Interviewer: An isoleucine on one strand of the target, a GIY-YIG domain-containing protein, meets both CDR1 and CDR3 of the starting nanobody. Here are the chains.

Target: MRYSYVYILTNEINTVLYIGVTDNLIKRIYQHKMKVVSGFTSKYNVNKLVYYEIYEDIIEAIKREKQLKNWHREWKINLIKRNNPDFNDLHDSLL

Starting nanobody: QVQLVESGGGLVQAGGSLKVSCAASGRILRLMPVAWFRQAPGKEREFVSGISVLGSTEYADSVKGRFTISRDNTKNTVSLQMDSLKPEDTAVYYCAASRRLQRPSSDPEEYDYWGQGTQVTVSS

Computed backbone of the complex, before any changes:
């Protein structure tokens, strides 16, 4: 019953994208928002959850994370827009 | 594996109401869009209604104004309230969920998890 999640964060004005993987999506996004995760996202306020995928196999999630990190920005933007065209923060609906 | 289970189907007279519900093992359902599809004998499976992870709802034209989809994250269920039922609504109703979408799609191939279905029969 454990899942892995590949997720995309952006900043408030949707100009910066961050790709991550976690086994606890809700907790990880909360950590980003509270800036307890040091590094890029805390430094640049990249904490709005705009896209995610659910995996039953961590190996497949890691492969997907690496794939997305290698995509052109435009491809990632199109992926987000297909499901969340207004770039709403999906974390608020999951609480 | 996510397992979806429908309940609440049955026999009802035209003009009546039924509520069907979709439950998942575990609490994963609140992270996925959920849709109801139906399949009548001799017909293809068709989209009925869906609800996004944000709570936005969509309805097929044939059921707008009569059916209401809702999500209860406390009970980890998605329900379809079906009012003003017609014999044409007779079908097996399936719930479906997607692990890569955040809003519902009318394309059954976009869904990864399916229930076994619940029969709804509307008599004249």
């Amino acid at each position: 019953m454990r899942y892995s999640y590949v997720y995309i964060l952006t900043n408030e004005i949707n100009t910066v994208l961050y790709i991550g993987v976690t086994d606890n999506l809700i907790k990880r996004i909360y950590q980003h928002k509270m800036k307890v995760v040091s590094g890029f996202t805390s430094k640049y306020n990249v904490n709005k959850l705009v896209y995610y995928e659910i995996y039953e196999d961590i190996i497949e999630a890691i492969k997907r994370e690496k794939q997305l990190k290698n995509w052109h920005r435009e491809w990632k933007i199109n992926l987000i827009k297909r499901n969340n065209p207004d770039f709403n923060d999906l974390h608020d609906s999951l609480l | 594996q996510v397992q979806l289970v429908e309940s609440g189907g049955g026999l009802v007279q035209a003009g009546g109401s039924l509520k069907v519900s979709c439950a998942a093992s575990g609490r994963i359902l609140r992270l996925m869009p959920v849709a109801w599809f139906r399949q009548a004998p001799g017909k293809e499976r068709e989209f009925v209604s869906g609800i996004s992870v944000l709570g936005s709802t969509e309805y097929a034209d044939s059921v707008k104004g009569r059916f209401t989809i809702s999500r209860d994250n406390t009970k980890n269920t998605v329900s379809l309230q079906m009012d003003s039922l017609k014999p044409e609504d007779t079908a097996v109703y399936y719930c479906a969920a997607s692990r890569r979408l955040q809003r519902p799609s009318s394309d059954p191939e976009e869904y990864d998890y399916w229930g076994q279905g619940t029969q709804v029969t509307v008599s004249s």

What surrounds that isoleucine?

Designer: The target's I54 belongs to a tyrosine-rich sheet that includes Y5 and Y52, near helices bearing N83, L90 and L94. Numbering is sequential along each chain, with no antibody scheme. Every structure and outcome here is computed, and none is measured. Each step is compared with the parent, the best design so far.

Interviewer: The first step is L101F+R103F, in CDR3. Both old residues touch the target's N83, and R103 also meets P85. What happens?

Designer: The pair is predicted to be advantageous and becomes the parent. F101 reaches the target's R82 and N83, while F103 lies against N83, N84 and L90, its backbone hydrogen-bonding to N83. The binder's R100 also no longer sits near the like-charged target R64. Added nonpolar contact and less repulsion may both help, but neither substitution can be credited alone.

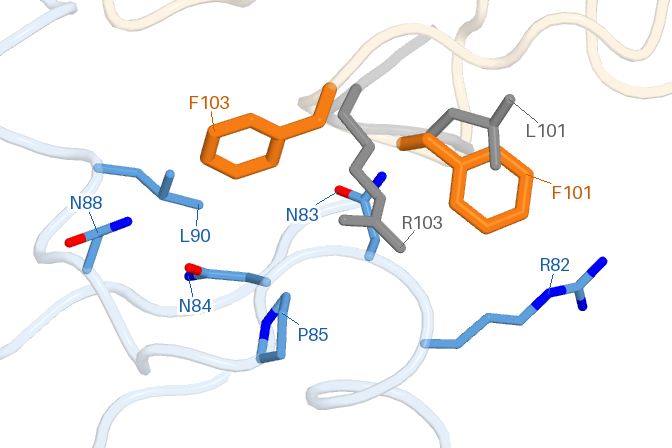
L101F+R103F near target R82, N83, N84, P85 and L90, with old side chains gray, new ones orange and target residues blue. These views use one predicted model apiece and draw its polar contacts as dashes; the text goes by what most predictions agree on, which may be fewer bonds.

Interviewer: Next is L54F in CDR2, where the leucine rests against the target's N88, L90 and S93.

Designer: That is predicted to be severely damaging. The ring keeps the target's L90 and S93 but misses N88. The binder's F103 also leaves L90, and its R30 loses a hydrogen bond to the target's L95. A rigid ring probably fits this spot less well than leucine.

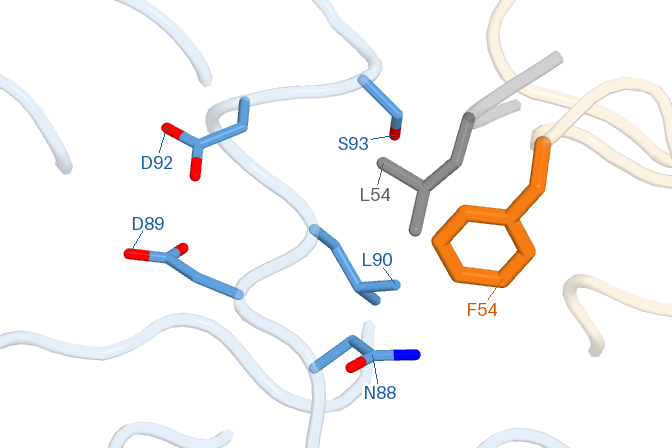
L54F beside target N88, L90 and S93.

Interviewer: What about R99I? This CDR3 arginine lies against the target's I54, pairs with it backbone to backbone, and makes a further hydrogen bond to its main chain.

Designer: The prediction is severely damaging. Isoleucine preserves the backbone pairing and the packing, but the further bond disappears. Arginine's polar tip seems to matter, even beside a hydrophobic residue.

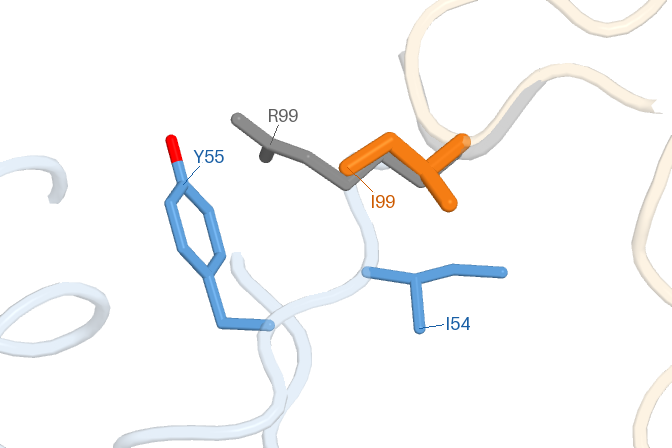
R99I with target I54 and Y55.

Interviewer: Then Q102Y. In CDR3, Q102 touches the target's Y52 and L90, hydrogen-bonds to Y52's backbone, and binds N83 through its own backbone.

Designer: It too is predicted to be severely damaging. Tyrosine merely touches the target's N83, and the binder's R99 and R100 lose hydrogen bonds to the target strand. Glutamine's slim amide probably anchors the loop where a bulky ring cannot.

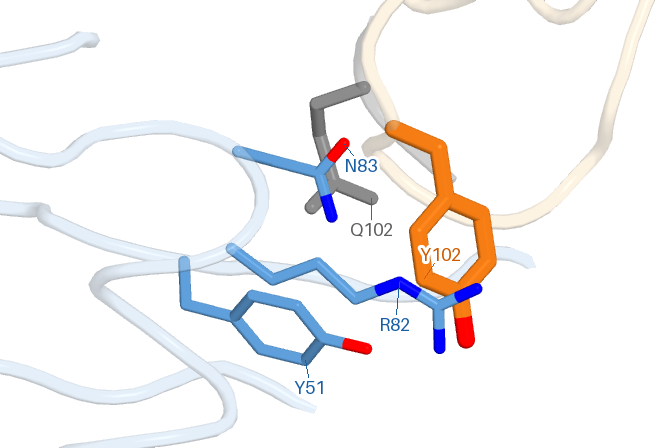
Q102Y near target Y51, R82 and N83, with the old binder laid onto the new pose.

Interviewer: And I28E+V53G? I28 in CDR1 contacts the target's Y3, Y5 and I54, while V53 in CDR2 touches S93.

Designer: Together they are predicted to be severely damaging. The complex cannot be modelled reliably, so there are no new contacts to interpret. A charge facing a hydrophobic patch could be responsible, as could a glycine loosening CDR2.

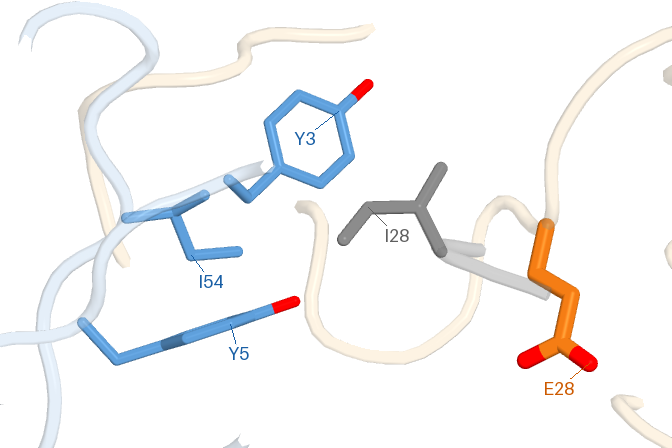
I28E with target Y3, Y5 and I54.

Interviewer: Now F101M, replacing the ring that lies against the target's R82 and N83.

Designer: This is predicted to be advantageous, so the parent now carries M101 and F103. Methionine touches only the target's N83, and the contacts don't explain the gain. Perhaps a flexible nonpolar chain settles there more easily.

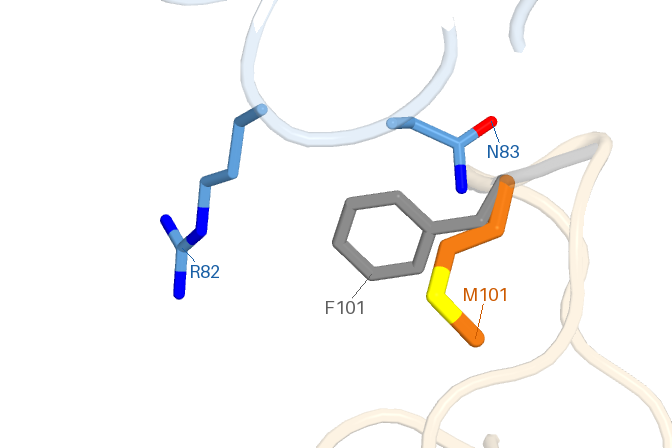
F101M beside target R82 and N83.

Interviewer: How does L54Y+R100Y fare? L54 meets the target's N88, L90 and S93. R100 in CDR3 rests on E53, with a backbone hydrogen bond to Y51.

Designer: The combination is predicted to be severely damaging. Y100 keeps the target's E53 but loses the bond to Y51. Y54 misses N88, and the binder's V53 and F103 leave S93 and L90 respectively. The resemblance to L54F suggests a poor fit at binder position 54, though Y100 may contribute.

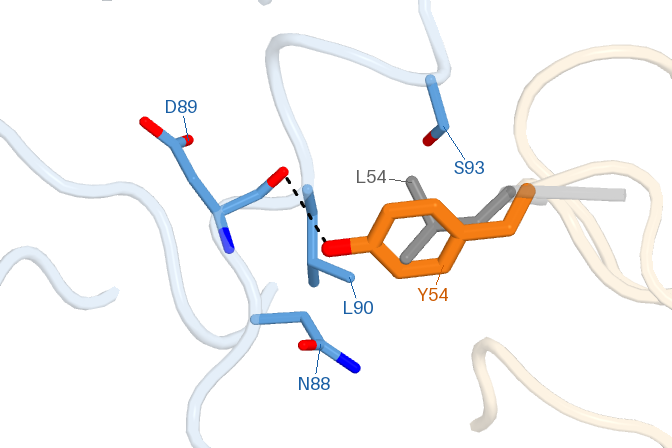
L54Y near target N88, L90 and S93.

Interviewer: Take R99Y+E110I, both in CDR3. R99 bonds to the target's I54 and touches Y55, and E110 forms a salt bridge with R82.

Designer: Severely damaging is the prediction. Y99 retains the packing and backbone pairing but lacks arginine's extra hydrogen bond, and I110 makes no lasting contact. The binder's V2, I28 and M32 also lose contacts with the target's Y3, Y5 and I54 respectively. Either missing polar interaction could underlie the result.

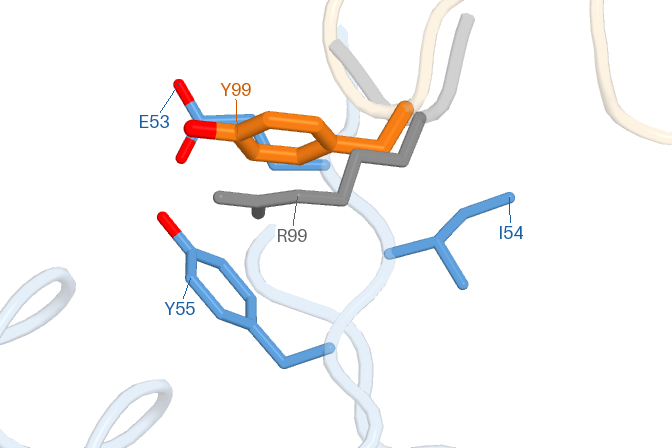
R99Y with target E53, I54 and Y55.

Interviewer: What of Q102F, at the glutamine that touches the target's Y52 and L90 and bonds to Y52 and N83?

Designer: It is predicted to be damaging, though less so than tyrosine. Phenylalanine holds on to the target's Y52, L90 and N83 and adds Y51, while the binder's R30 gains I26 and L94. Both rings forfeit the hydrogen bond to Y52's backbone, which extra packing apparently cannot replace.

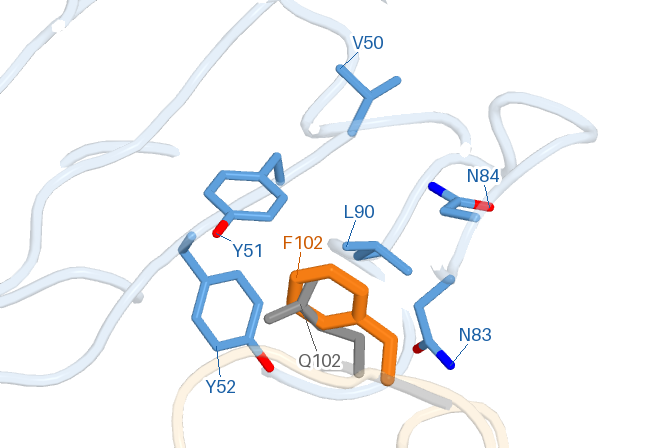
Q102F among target Y51, Y52, N83 and L90.

Interviewer: Next comes L54R+M101S. The leucine touches the target's N88, L90 and S93, and the methionine touches N83.

Designer: These are predicted to be severely damaging. R54 keeps leucine's partners and S101 hydrogen-bonds to the target's N83, yet the binder's V53 and F103 again part from S93 and L90. A charge beside L90 or lost nonpolar bulk beside N83 may be the cost.

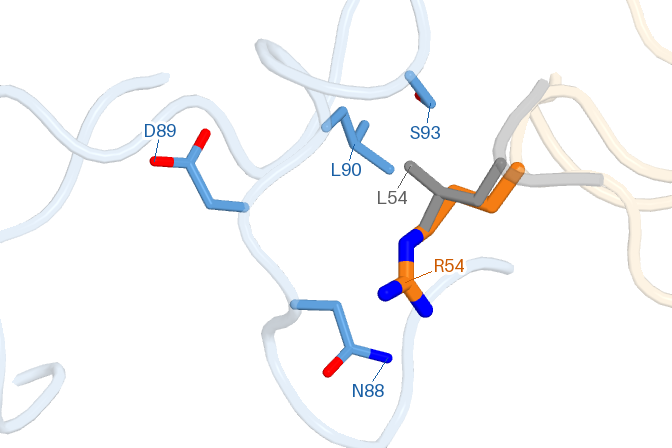
L54R beside target N88, L90 and S93.

Interviewer: And L31V in CDR1? L31 sits against the target's Y5, Y52 and L94, with its backbone bonded to Y52.

Designer: The substitution is predicted to be damaging. Valine keeps the bond, stays against the target's Y52 and L94 and picks up I54, but both it and the binder's I28 lose Y5. The shorter side chain probably fills this patch less completely.

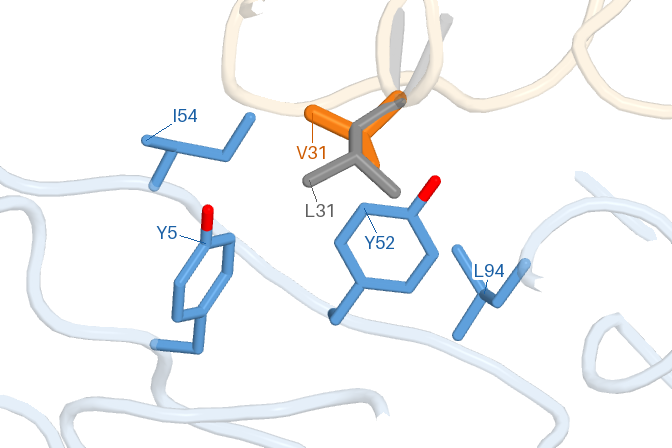
L31V among target Y5, Y52, I54 and L94.

Interviewer: What does M101P do, given that methionine touches just the target's N83?

Designer: It is predicted to be severely damaging. Proline takes up the target's Y51, Y52 and L90 and a backbone bond to N83, largely Q102's former partners, suggesting that its rigid backbone shifts the loop. The binder's R100 gains a salt bridge with the target's E53 but approaches the like-charged R82. R99 loses its extra bond, and CDR2 loses contact with the target's S93.

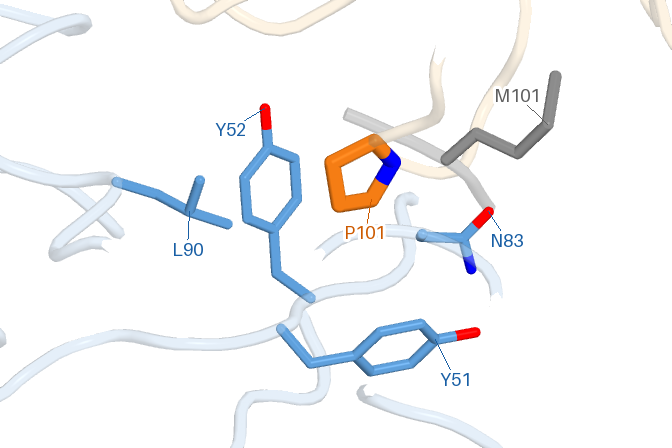
M101P near target Y51, Y52, N83 and L90.

Interviewer: Consider R30F in CDR1. The arginine hydrogen-bonds to the backbone of the target's L94 and L95.

Designer: That is predicted to be tolerated, with essentially no change, and the parent keeps R30. Phenylalanine trades those bonds for contact with the target's I26. The exchange may be even, or this position may contribute little.

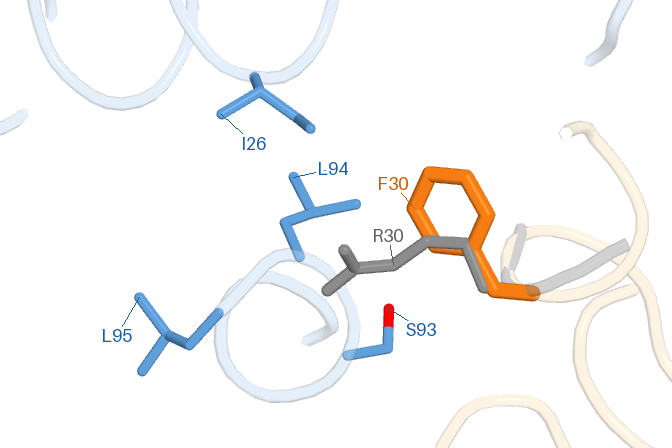
R30F with target I26, L94 and L95.

Interviewer: Then L31K+V53L. L31 touches the target's Y5, Y52 and L94, while V53 touches S93 and bonds to it through the backbone.

Designer: The pair is predicted to be severely damaging. K31 keeps the target's Y5 and L94 and the backbone bond to Y52, but no longer packs against Y52. L53 exchanges S93 for Y52, and the binder's I28 loses Y5. Lysine's charge may suit this hydrophobic patch poorly, though the CDR2 change could matter as much.

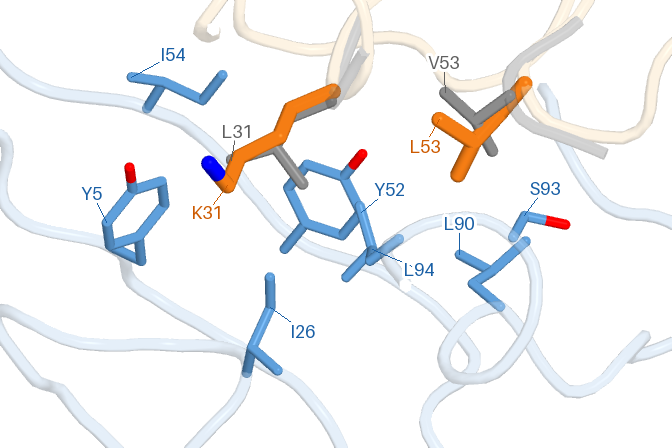
L31K+V53L near target Y5, Y52, S93 and L94.

Interviewer: How about L54V+F103I? Both old residues contact the target's L90. L54 also meets N88 and S93, and F103 meets N83 and N84.

Designer: They are predicted to be damaging. V54 touches only the target's S93, and I103 only N83, without the backbone bond. The binder's V53 loses S93, and V2 loses its bond to E56. Both smaller side chains fall short of the target's L90, a plausible shared cause.

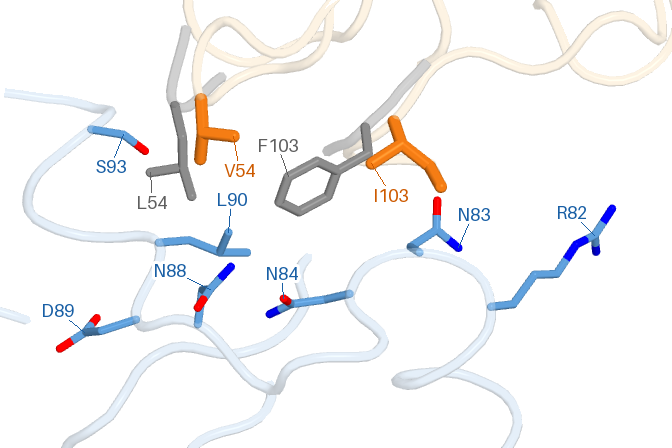
L54V+F103I around target N83, N84, N88, L90 and S93.

Interviewer: And M32I+Q102Y? M32 in CDR1 touches the target's I54, and Q102 engages Y52, N83 and L90.

Designer: This step is predicted to be severely damaging. I32 still meets the target's I54, as L31 now does, but Y102 abandons glutamine's partners for L79. The binder's I28, L31 and R99 lose packing against Y5, Y52 and I54 respectively. Q102Y alone is comparably harmful, so little can be concluded about M32I.

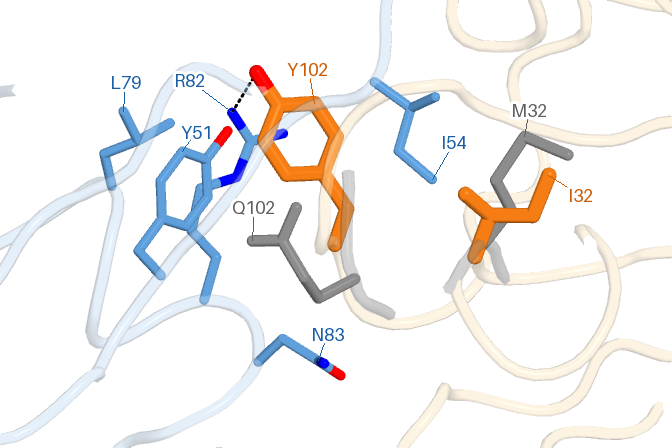
M32I+Q102Y near target Y51, I54, L79, R82 and N83, with the old binder laid onto the new pose.

Interviewer: Which design comes out best overall?

Designer: The one carrying L101M+R103F, which is predicted to improve on the start and has a confidently modelled interface.

Final nanobody: QVQLVESGGGLVQAGGSLKVSCAASGRILRLMPVAWFRQAPGKEREFVSGISVLGSTEYADSVKGRFTISRDNTKNTVSLQMDSLKPEDTAVYYCAASRRMQFPSSDPEEYDYWGQGTQVTVSS

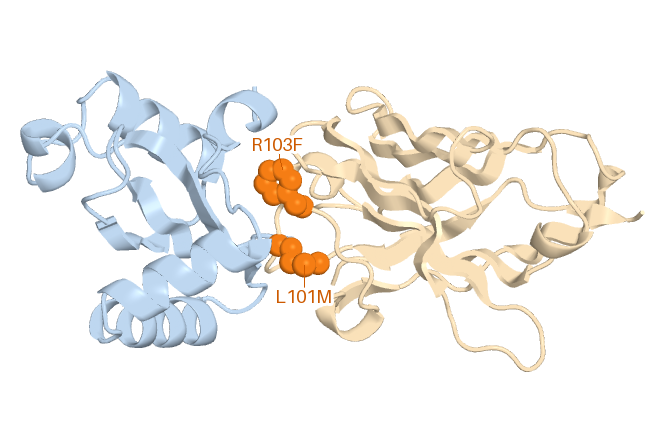
The whole final complex, with the target pale blue, the binder pale orange and side chains differing from the start as orange spheres.

Interviewer: So what does this target want from a binder?

Designer: The predictions favor nonpolar cover over its sheet and around L90, together with hydrogen bonds to its strand backbone. On the binder, that means R99 and Q102 bonding to the target's I54 and Y52, L31 against Y5, Y52 and L94, and L54 beside L90. Flexible M101 is favored next to the target's N83, with F103 spanning N83 to L90.

The binder's I28, V53, R100 and E110 seem worth keeping, although they change only in pairs, while position 30 accepts arginine or phenylalanine. The predictions argue against rings at binder positions 54 and 102, isoleucine at 99, proline at 101 and valine at 31. Less certainly, they also discourage charges on the hydrophobic patches and smaller side chains around the target's L90.